Study notes on a nanobody against a HicB-like antitoxin domain protein

The target is a HicB-like antitoxin of toxin-antitoxin system domain-containing protein from Pseudomonadota.
Target sequence: MANYIALIHKDADSDYGVSFPDFPGCVSAGPTLDEARAGAEEALALHMEGMLEDGEPIPEPTLLEDVMAVADNRDGVAVLVKAPALDQRSIRVNVTFPEDVLKQIDQFAQQSGYTRSGFLAVAAKHEIEREEKRKARG
Starting nanobody, numbered straight along its chain as the target is: EVQLVESGGGVVQPGGSLRLSCVASRITYRLNTVAWYRQTPGNQRDWLATIARNGYAQYADSVKGRFTVSRDNAKNTVYLQMNSLRPEDTALYYCRDYRHHYWGQGTLVTVSS

Predicted complex (target, then binder):
């Protein structure tokens, strides 16, 4: 598990922007600092998933001193953002569902603020935990 | 399944301009942070530019000053304006929303005299 430097930027008339020097093109934004920071955590996790799916190596974190040595980076405020552990990283898989079931999954996920894969992962994890607790009692 | 659809590619002369468009295959999918990439045969995809929903943008050094990423949220569309095109910009161009990691078919840009 590793922490990466994120840079938070804001002009007087703008929302918050967030970038990652170690991950060119990994950016987030939000109307408040809290939303931008939360979005940065999600953006980093999703960007790393995409890199792994594409077969790209994950860079080692650059030290704060080295990040701040670049003049363009000094316009931002540096924060640490925790990357997901390797065993928690998402892996792309292909699955098949009956059409009516998939529609129900997507409708519920959308209403609840999940992606399809996000909802499926949470639901599966909850069911696994429920079954493990049942077996431990018996 | 949501796919992003690229359009606007074509054949242009060196020094010319093109504007690429990126839309989602489903009208209910709202684009968030969108990145542009390009790829030539036998090479890795190169990141070019990214734009967040509020317009915050970042560019690769190789295209800074020549390419501009922009968006029209009312039309749910992201654009890549490419100016001062060079033969080395010849590639298949892709867009990608950060929450959806599938690659579309791309749009071909050919820069030749």
């Amino acid at each position: 598990m590793a922490n990466y430097i994120a840079l938070i930027h804001k002009d007087a008339d703008s929302d918050y922007g967030v970038s990652f020097p170690d991950f060119p093109g990994c950016v987030s934004a939000g109307p408040t600092l809290d939303e931008a920071r939360a979005g940065a955590e999600e953006a980093l996790a999703l960007h790393m998933e995409g890199m792994l799916e594409d077969g790209e190596p994950i860079p080692e974190p650059t030290l704060l001193e080295d990040v701040m040595a670049v003049a363009d980076n000094r316009d931002g405020v540096a924060v640490l953002v925790k990357a997901p552990a390797l065993d928690q990283r998402s892996i792309r898989v292909n699955v098949t569902f009956p059409e009516d079931v998939l529609k129900q999954i997507d409708q519920f996920a959308q209403q609840s603020g999940y992606t399809r894969s996000g909802f499926l992962a949470v639901a599966a994890k909850h069911e696994i935990e429920r079954e493990e607790k049942r077996k431990a009692r018996g | 399944e949501v796919q992003l659809v690229e359009s606007g590619g074509g054949v242009v002369q060196p020094g010319g301009s093109l504007r690429l468009s990126c839309v989602a295959s489903r009208i209910t999918y709202r684009l968030n942070t969108v990145a542009w990439y390009r790829q030539t045969p036998g090479n890795q995809r190169d990141w070019l530019a990214t734009i967040a929903r509020n317009g915050y943008a970042q560019y690769a050094d190789s295209v800074k000053g020549r390419f501009t990423v922009s968006r029209d949220n009312a039309k749910n569309t992201v654009y890549l304006q490419m100016n001062s095109l060079r033969p080395e910009d010849t590639a298949l161009y892709y867009c990608r929303d950060y929450r959806h990691h599938y690659w579309g078919q791309g749009t071909l840009v050919t820069v030749s005299s």
Every verdict on binding here is a prediction that rests on a modelled interface score, and the structures are computed too, not measured.

Take the starting nanobody as the parent sequence. H100 sits in CDR3 and has no lasting contact with the target. What should happen with H100Y, which swaps one ring for a larger one?

The mutation is predicted to be harmless: the variant scores about level with the parent sequence, which stays as it is. Y100 finds no lasting contact with the target either. A side chain that touches nothing before or after probably has little to change.

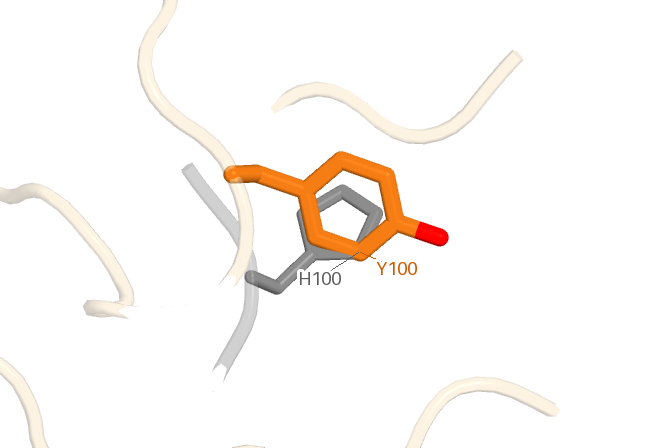
H100Y, with the old side chain in gray and the new one in orange; no residue of the target, which is blue in these close-ups, is near enough to be drawn. Only one of the repeated predictions is pictured each time, with dashes for its possible hydrogen bonds; the text follows the consensus of the predictions, so the two can differ.

Now consider four mutations at once: N54G and Y56V in CDR2, R96D and Y102T in CDR3. In the parent sequence N54 rests against the target's D15. Y56 hydrogen-bonds to the target's H9 and also lies against G17 and V27. R96 forms a salt bridge with the target's D54, while Y102 has no steady contact. Does the variant hold up?

It is far inferior by the score, and the parent sequence is kept. The model finds no reliable placement for this variant, so there are no new contacts to read. R96D puts a negative charge where a positive one had faced D54, which may well hurt, but four changes came together and none can be singled out.

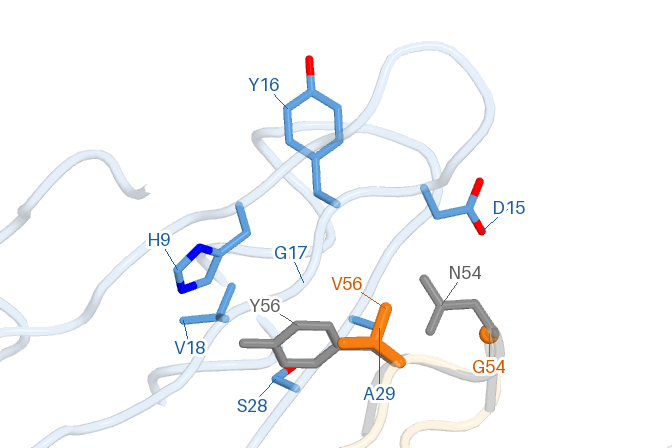
Y56V and N54G, with the variant laid onto the earlier design's pose, near the target's H9, D15, G17 and A29.

What if Y56 becomes another ring that can hydrogen-bond? The variant carries Y56H together with Y102F. Y56 is the CDR2 residue that meets the target's H9, G17 and V27, and Y102 in CDR3 still touches nothing steadily.

By the model, this variant is much less likely to bind, and the parent sequence stands. Its placement is again unreliable. Histidine is smaller than tyrosine and may fill the space less well, but Y102F came along with it, so the contacts cannot say which mutation matters.

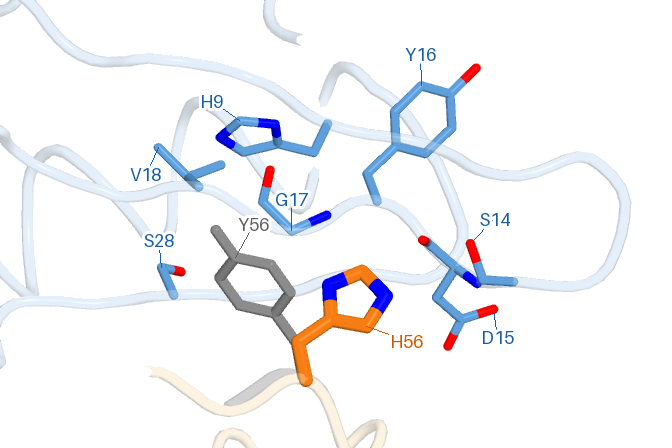
Y56H, with the variant laid onto the earlier design's pose, near the target's H9, D15, G17 and V18.

The next variant pairs Y56N with R96Y. One mutation removes the CDR2 ring that lies against H9, G17 and V27 of the target; the other removes the CDR3 arginine that is paired with the target's D54. How does it compare with the parent sequence?

It scores far below, so neither mutation is carried forward. The model cannot settle how the variant would sit. Both an aromatic contact and a charge pair are at stake, and either loss could plausibly contribute; this test does not separate them.

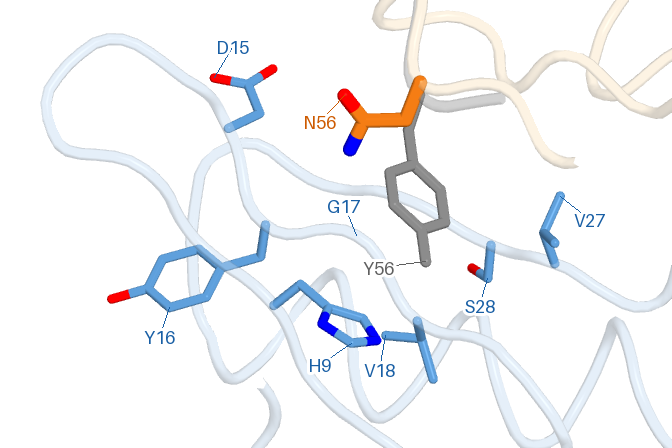
Y56N, with the variant laid onto the earlier design's pose, near the target's H9, D15, G17 and V27.

R99, in CDR3, lies against the target's L46. If R99K keeps the positive charge but changes the shape of the side chain, is anything lost?

Very little: the variant and the parent sequence come out about equal, and the parent sequence is retained. K99 makes only light contact with the target's E42 and L46. Keeping a long, positively charged side chain is the likely reason the swap is tolerated.

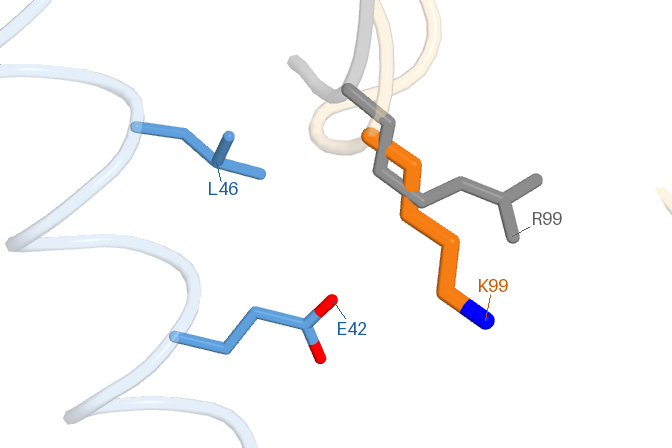
R99K beside the target's E42 and L46.

Suppose Y56N is made alone, with R96 left in place. Y56 gives up its hydrogen bond to the target's H9 and its contacts with G17 and V27. Is this single mutation enough to matter?

It is predicted to be strongly harmful, and the parent sequence is unchanged. No trustworthy placement emerges. Asparagine is polar but small and has no ring, so the lost aromatic surface is a reasonable suspect. The result also shows that Y56N needs no help from R96Y to cause a large drop.

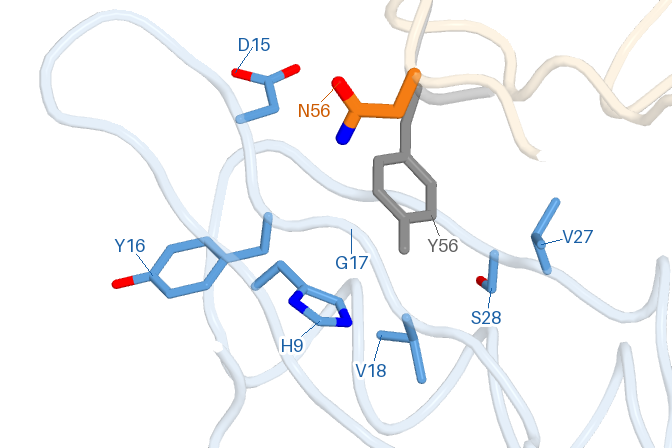
Y56N alone, with the variant laid onto the earlier design's pose, near the target's H9, D15, G17 and V27.

Next come T33Y in CDR1 and Y98S in CDR3. T33 only brushes the target's V27, whereas Y98 hydrogen-bonds to the target's E42 and rests on A43. Does adding a ring at one site make up for removing one at the other?

The model says no: this variant is less likely to bind, and the parent sequence is kept. Its placement is not reliable enough to show new contacts. Serine is much too small to replace the surface of Y98, which may explain the loss, though an ill-fitting Y33 could equally be to blame.

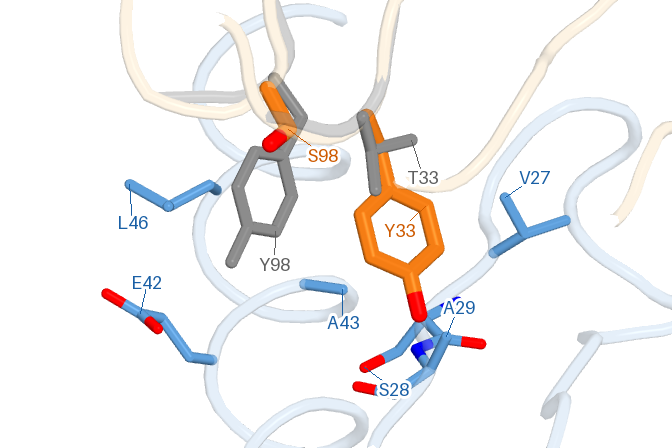
Y98S and T33Y, with the variant laid onto the earlier design's pose, near the target's V27, E42, A43 and L46.

Could a long, charged side chain do the work of Y56? Y56R replaces the CDR2 tyrosine that touches the target's H9, G17 and V27.

The variant is inferior by a wide margin, and the parent sequence remains. Once more the model gives no dependable placement. Arginine is long and can hydrogen-bond, but it is not aromatic; together with the Y56N result, this suggests that the ring matters here.

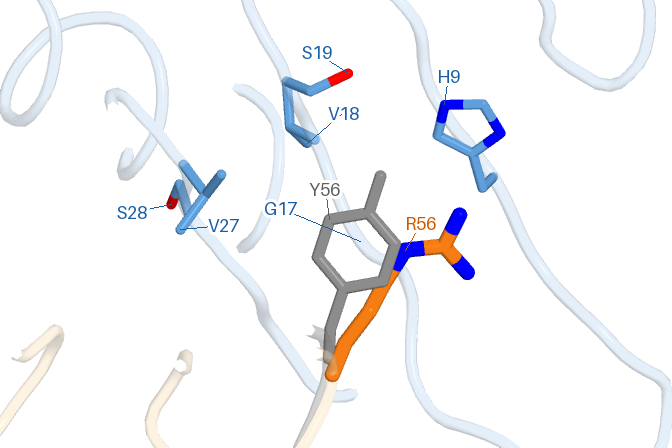
Y56R, with the variant laid onto the earlier design's pose, near the target's H9, G17, V27 and S28.

Q58, also in CDR2, hydrogen-bonds through its side chain to the backbone of the target's G25 and lies against V27. Would Q58Y, with its larger aromatic side chain, improve on that?

The mutation is predicted to be harmful, so Q58 stays. The model does not commit to a placement. Perhaps the bulkier ring does not fit this arrangement of the two proteins, but there are no new contacts to confirm it.

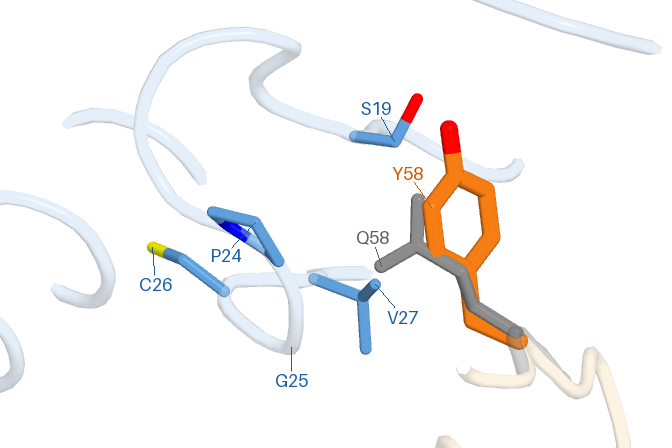
Q58Y, with the variant laid onto the earlier design's pose, near the target's P24, G25 and V27.

Y98 returns, this time as Y98R, accompanied by H100Y. The old Y98 hydrogen-bonds to the target's E42 and rests on A43; H100 has no steady contact. What does the pair do?

It scores above the parent sequence, and both mutations are carried forward. R98 hydrogen-bonds to the backbone of the target's V27 and lies along A43 and L46, while Y100 still touches nothing steadily. Since H100Y alone made almost no difference, the gain points to Y98R, probably because arginine is long enough to combine nonpolar contact with a polar tip.

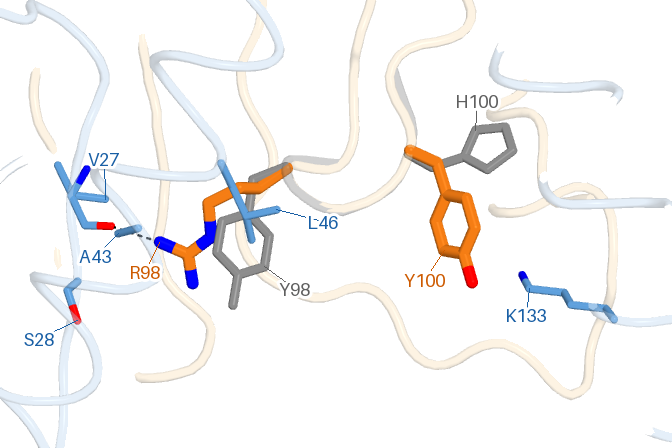
Y98R and H100Y, with the old binder laid onto the new pose, near the target's V27, A43, L46 and K133.

The parent sequence now carries R98 and Y100. Four more mutations are added: N32S in CDR1, A52L and Q58F in CDR2, and R99K in CDR3. N32 has no steady contact, and A52 only grazes the target's V27 and A29. Q58 bonds to the backbone of G25 and lies against V27, and R99 now has a salt bridge with the target's E42. Is the exchange worthwhile?

By the model, the variant is more likely to bind, and all four mutations join the parent sequence. The binder shifts on the target. L52 settles on S28 and A29, and F58 on G17, V27 and S28, while K99 only skims L46. Y56 leaves H9, hydrogen-bonds to the backbone of D15 and lies against D15 and A29. N54 loses its contact with D15, and T50 its packing against G25. More nonpolar surface in CDR2 is a likely reason for the gain, but the four mutations are not separated.

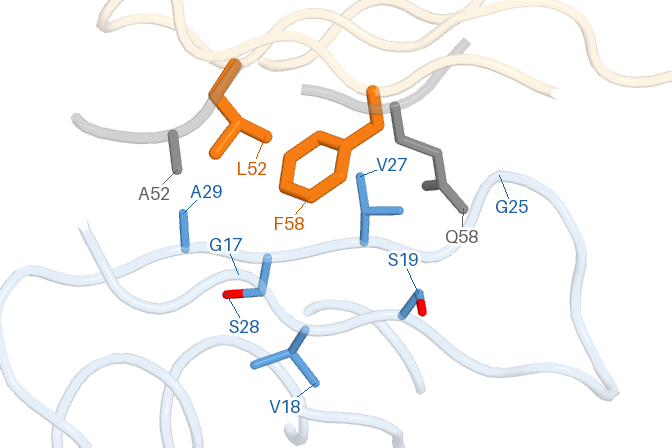
Q58F and A52L near the target's G17, V27, S28 and A29.

In this shifted arrangement, Y56 meets the target's D15 and A29. What becomes of Y56H now, with no other mutation beside it?

This time it is predicted to be harmless, scoring about the same as the parent sequence, which keeps Y56. The pose moves again, and H56 hydrogen-bonds to D15 while resting on D15 and A29. Histidine is also a ring with polar atoms, which probably lets it stand in for tyrosine here.

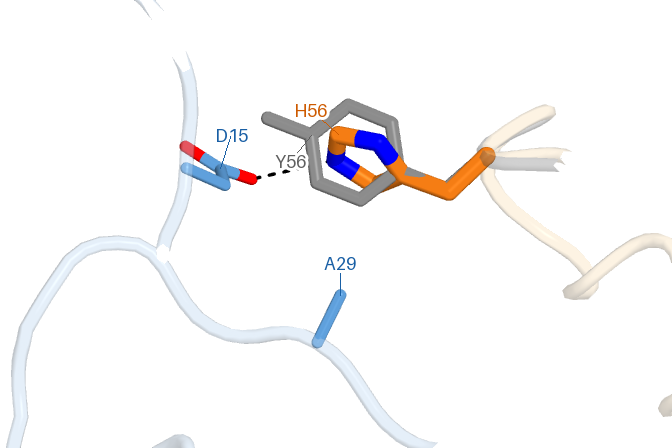
Y56H, with the old binder laid onto the new pose, near the target's D15 and A29.

What if both of these CDR2 contacts turn acidic? The variant has L52E and Y56E. L52 lies on the target's S28 and A29, and Y56 touches D15 and A29.

It falls far below the parent sequence, and neither mutation is kept. The model has no firm placement to offer. Two negative charges near the target's own D15 would be expected to repel it, and nonpolar surface is lost as well; the two mutations cannot be told apart.

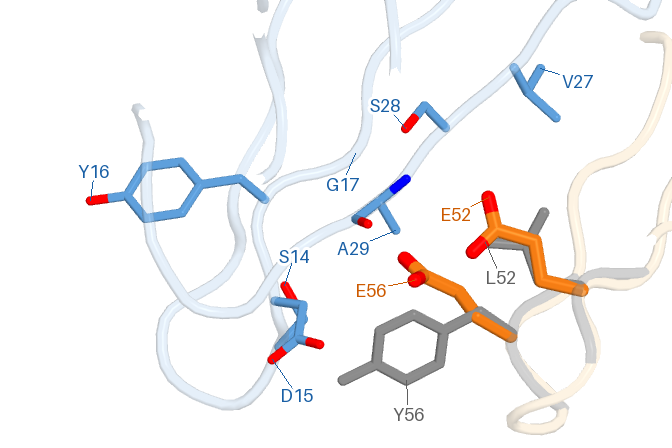
Y56E and L52E, with the variant laid onto the earlier design's pose, near the target's D15, V27, S28 and A29.

L52G strips away the whole side chain that covers the target's S28 and A29, and changes nothing else. How much does that one side chain count for?

A great deal, it seems: the variant is far less likely to bind, by the model, and L52 stays. No settled placement is found. Glycine offers no side chain to cover that surface, and it may also loosen the loop.

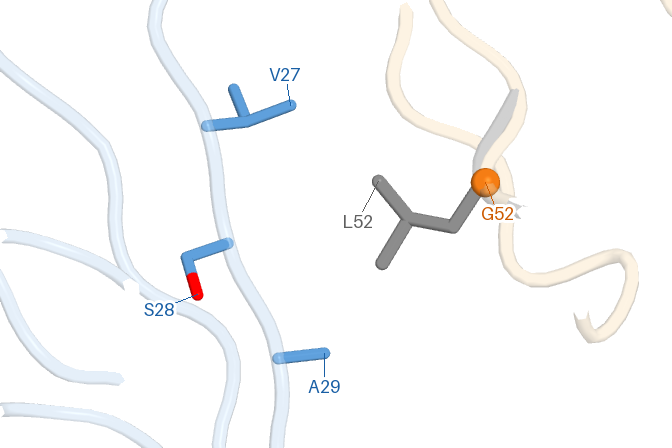
L52G, with the variant laid onto the earlier design's pose, near the target's V27, S28 and A29.

Two neighbours in CDR3 change next, R98K and K99M. R98 hydrogen-bonds to the backbone of the target's V27 and lies along A43 and L46; K99 merely skims L46. Is a positive charge at 98 all that is needed?

Apparently not, since the variant is inferior by the score and the parent sequence is retained. K98 hydrogen-bonds to the target's H47 instead, and M99 lies against G113 and Y114. Lysine keeps the charge but loses the contacts R98 made with V27, A43 and L46, a plausible cost, although K99M may share the blame.

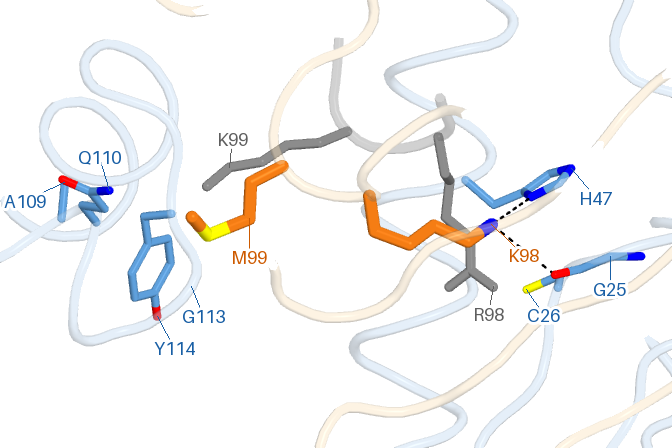
R98K and K99M near the target's G25, H47, G113 and Y114.

Consider L52A with Y56F. The first shortens the side chain on S28 and A29 of the target; the second keeps the ring that meets D15 and A29 but removes its hydroxyl. Are these trims mild enough?

They are not: together they are predicted to be strongly harmful, and the parent sequence keeps L52 and Y56. The model cannot place the variant with any assurance. Less nonpolar surface at 52 and a lost hydrogen bond at 56 are both possible causes, and the pair leaves them entangled.

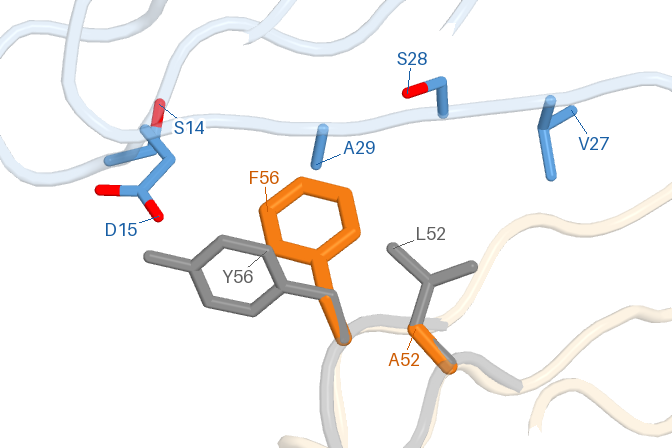
Y56F and L52A, with the variant laid onto the earlier design's pose, near the target's D15, V27, S28 and A29.

H101, in CDR3, lies against L46, E49, G50 and E53 of the target. Does the smaller, polar side chain of H101N give up too much contact?

The variant is superior by the score, and H101N is carried forward. N101 hydrogen-bonds to the backbone of G50, which it also touches, and to the side chains of E53 and D54. The salt bridge between R96 and D54 disappears. The likely reason for the gain is that a compact amide suits this polar, acidic patch, and the new bonds appear to outweigh the lost pair.

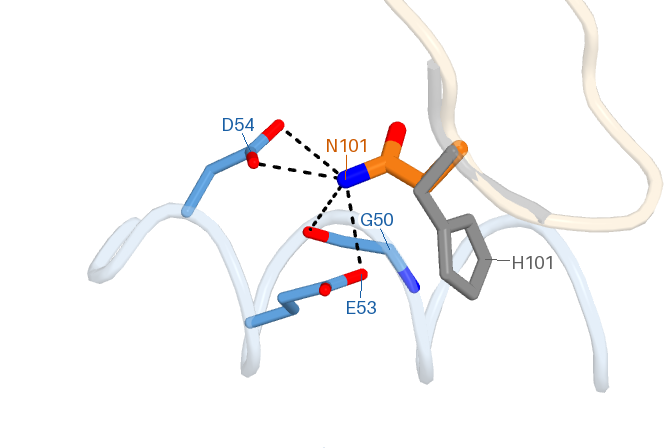
H101N, with the old binder laid onto the new pose, near the target's G50, E53 and D54.

No variant follows, so this last one is the overall best, and it is predicted to be far better than the starting nanobody. It carries N32S, A52L, Q58F, Y98R, R99K, H100Y and H101N.
Final nanobody: EVQLVESGGGVVQPGGSLRLSCVASRITYRLSTVAWYRQTPGNQRDWLATILRNGYAFYADSVKGRFTVSRDNAKNTVYLQMNSLRPEDTALYYCRDRKYNYWGQGTLVTVSS

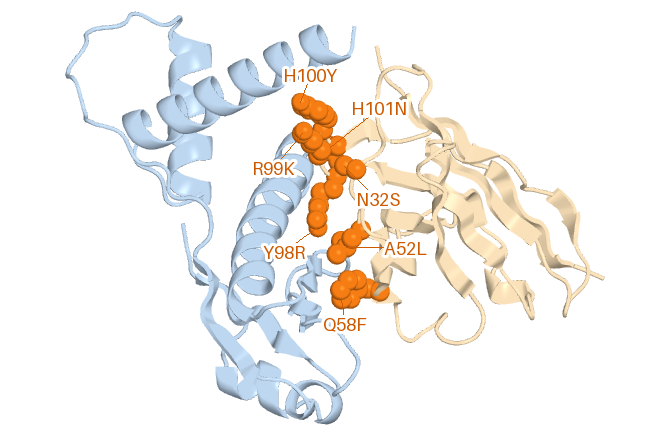
The whole final complex, with the target in pale blue, the binder in pale orange, and the side chains that differ from the start as orange spheres.

What does this target want from a binder? Along its strand residues V27, S28 and A29, the predictions favor nonpolar cover from CDR2. At 52, leucine does this, and glycine alone is a large step down. Alanine and glutamate also fail there, but only alongside changes at 56. At 58, phenylalanine belongs to a favorable set, whereas tyrosine did poorly in the original arrangement, so a ring there seems to depend on its surroundings.

Position 56, near D15 and A29, favors a ring with polar character. Asparagine and arginine alone are strongly unfavorable in the starting nanobody. Histidine matches tyrosine in the later parent sequence, though it failed earlier beside Y102F. The failures of valine, glutamate and phenylalanine all came with other mutations.

In CDR3, position 98 favors arginine, which reaches V27, A43 and L46; serine and lysine did worse, each with a partner mutation. Position 101 favors asparagine, facing G50, E53 and D54. Position 99 accepts arginine or lysine, and position 100 tolerates tyrosine. W47 on P24 and G25, T50 bonded to the backbone of G25, and W103 bonded to D54 complete the modelled interface, but none of the three was varied.

As for what to avoid, the predictions argue against emptying position 52 or losing the ring at 56. Added negative charge near D15 or D54 looks risky, though it was tried only in combinations. One untested weakness remains: the binder's D61 sits close to the target's D72, and two like charges would be expected to repel.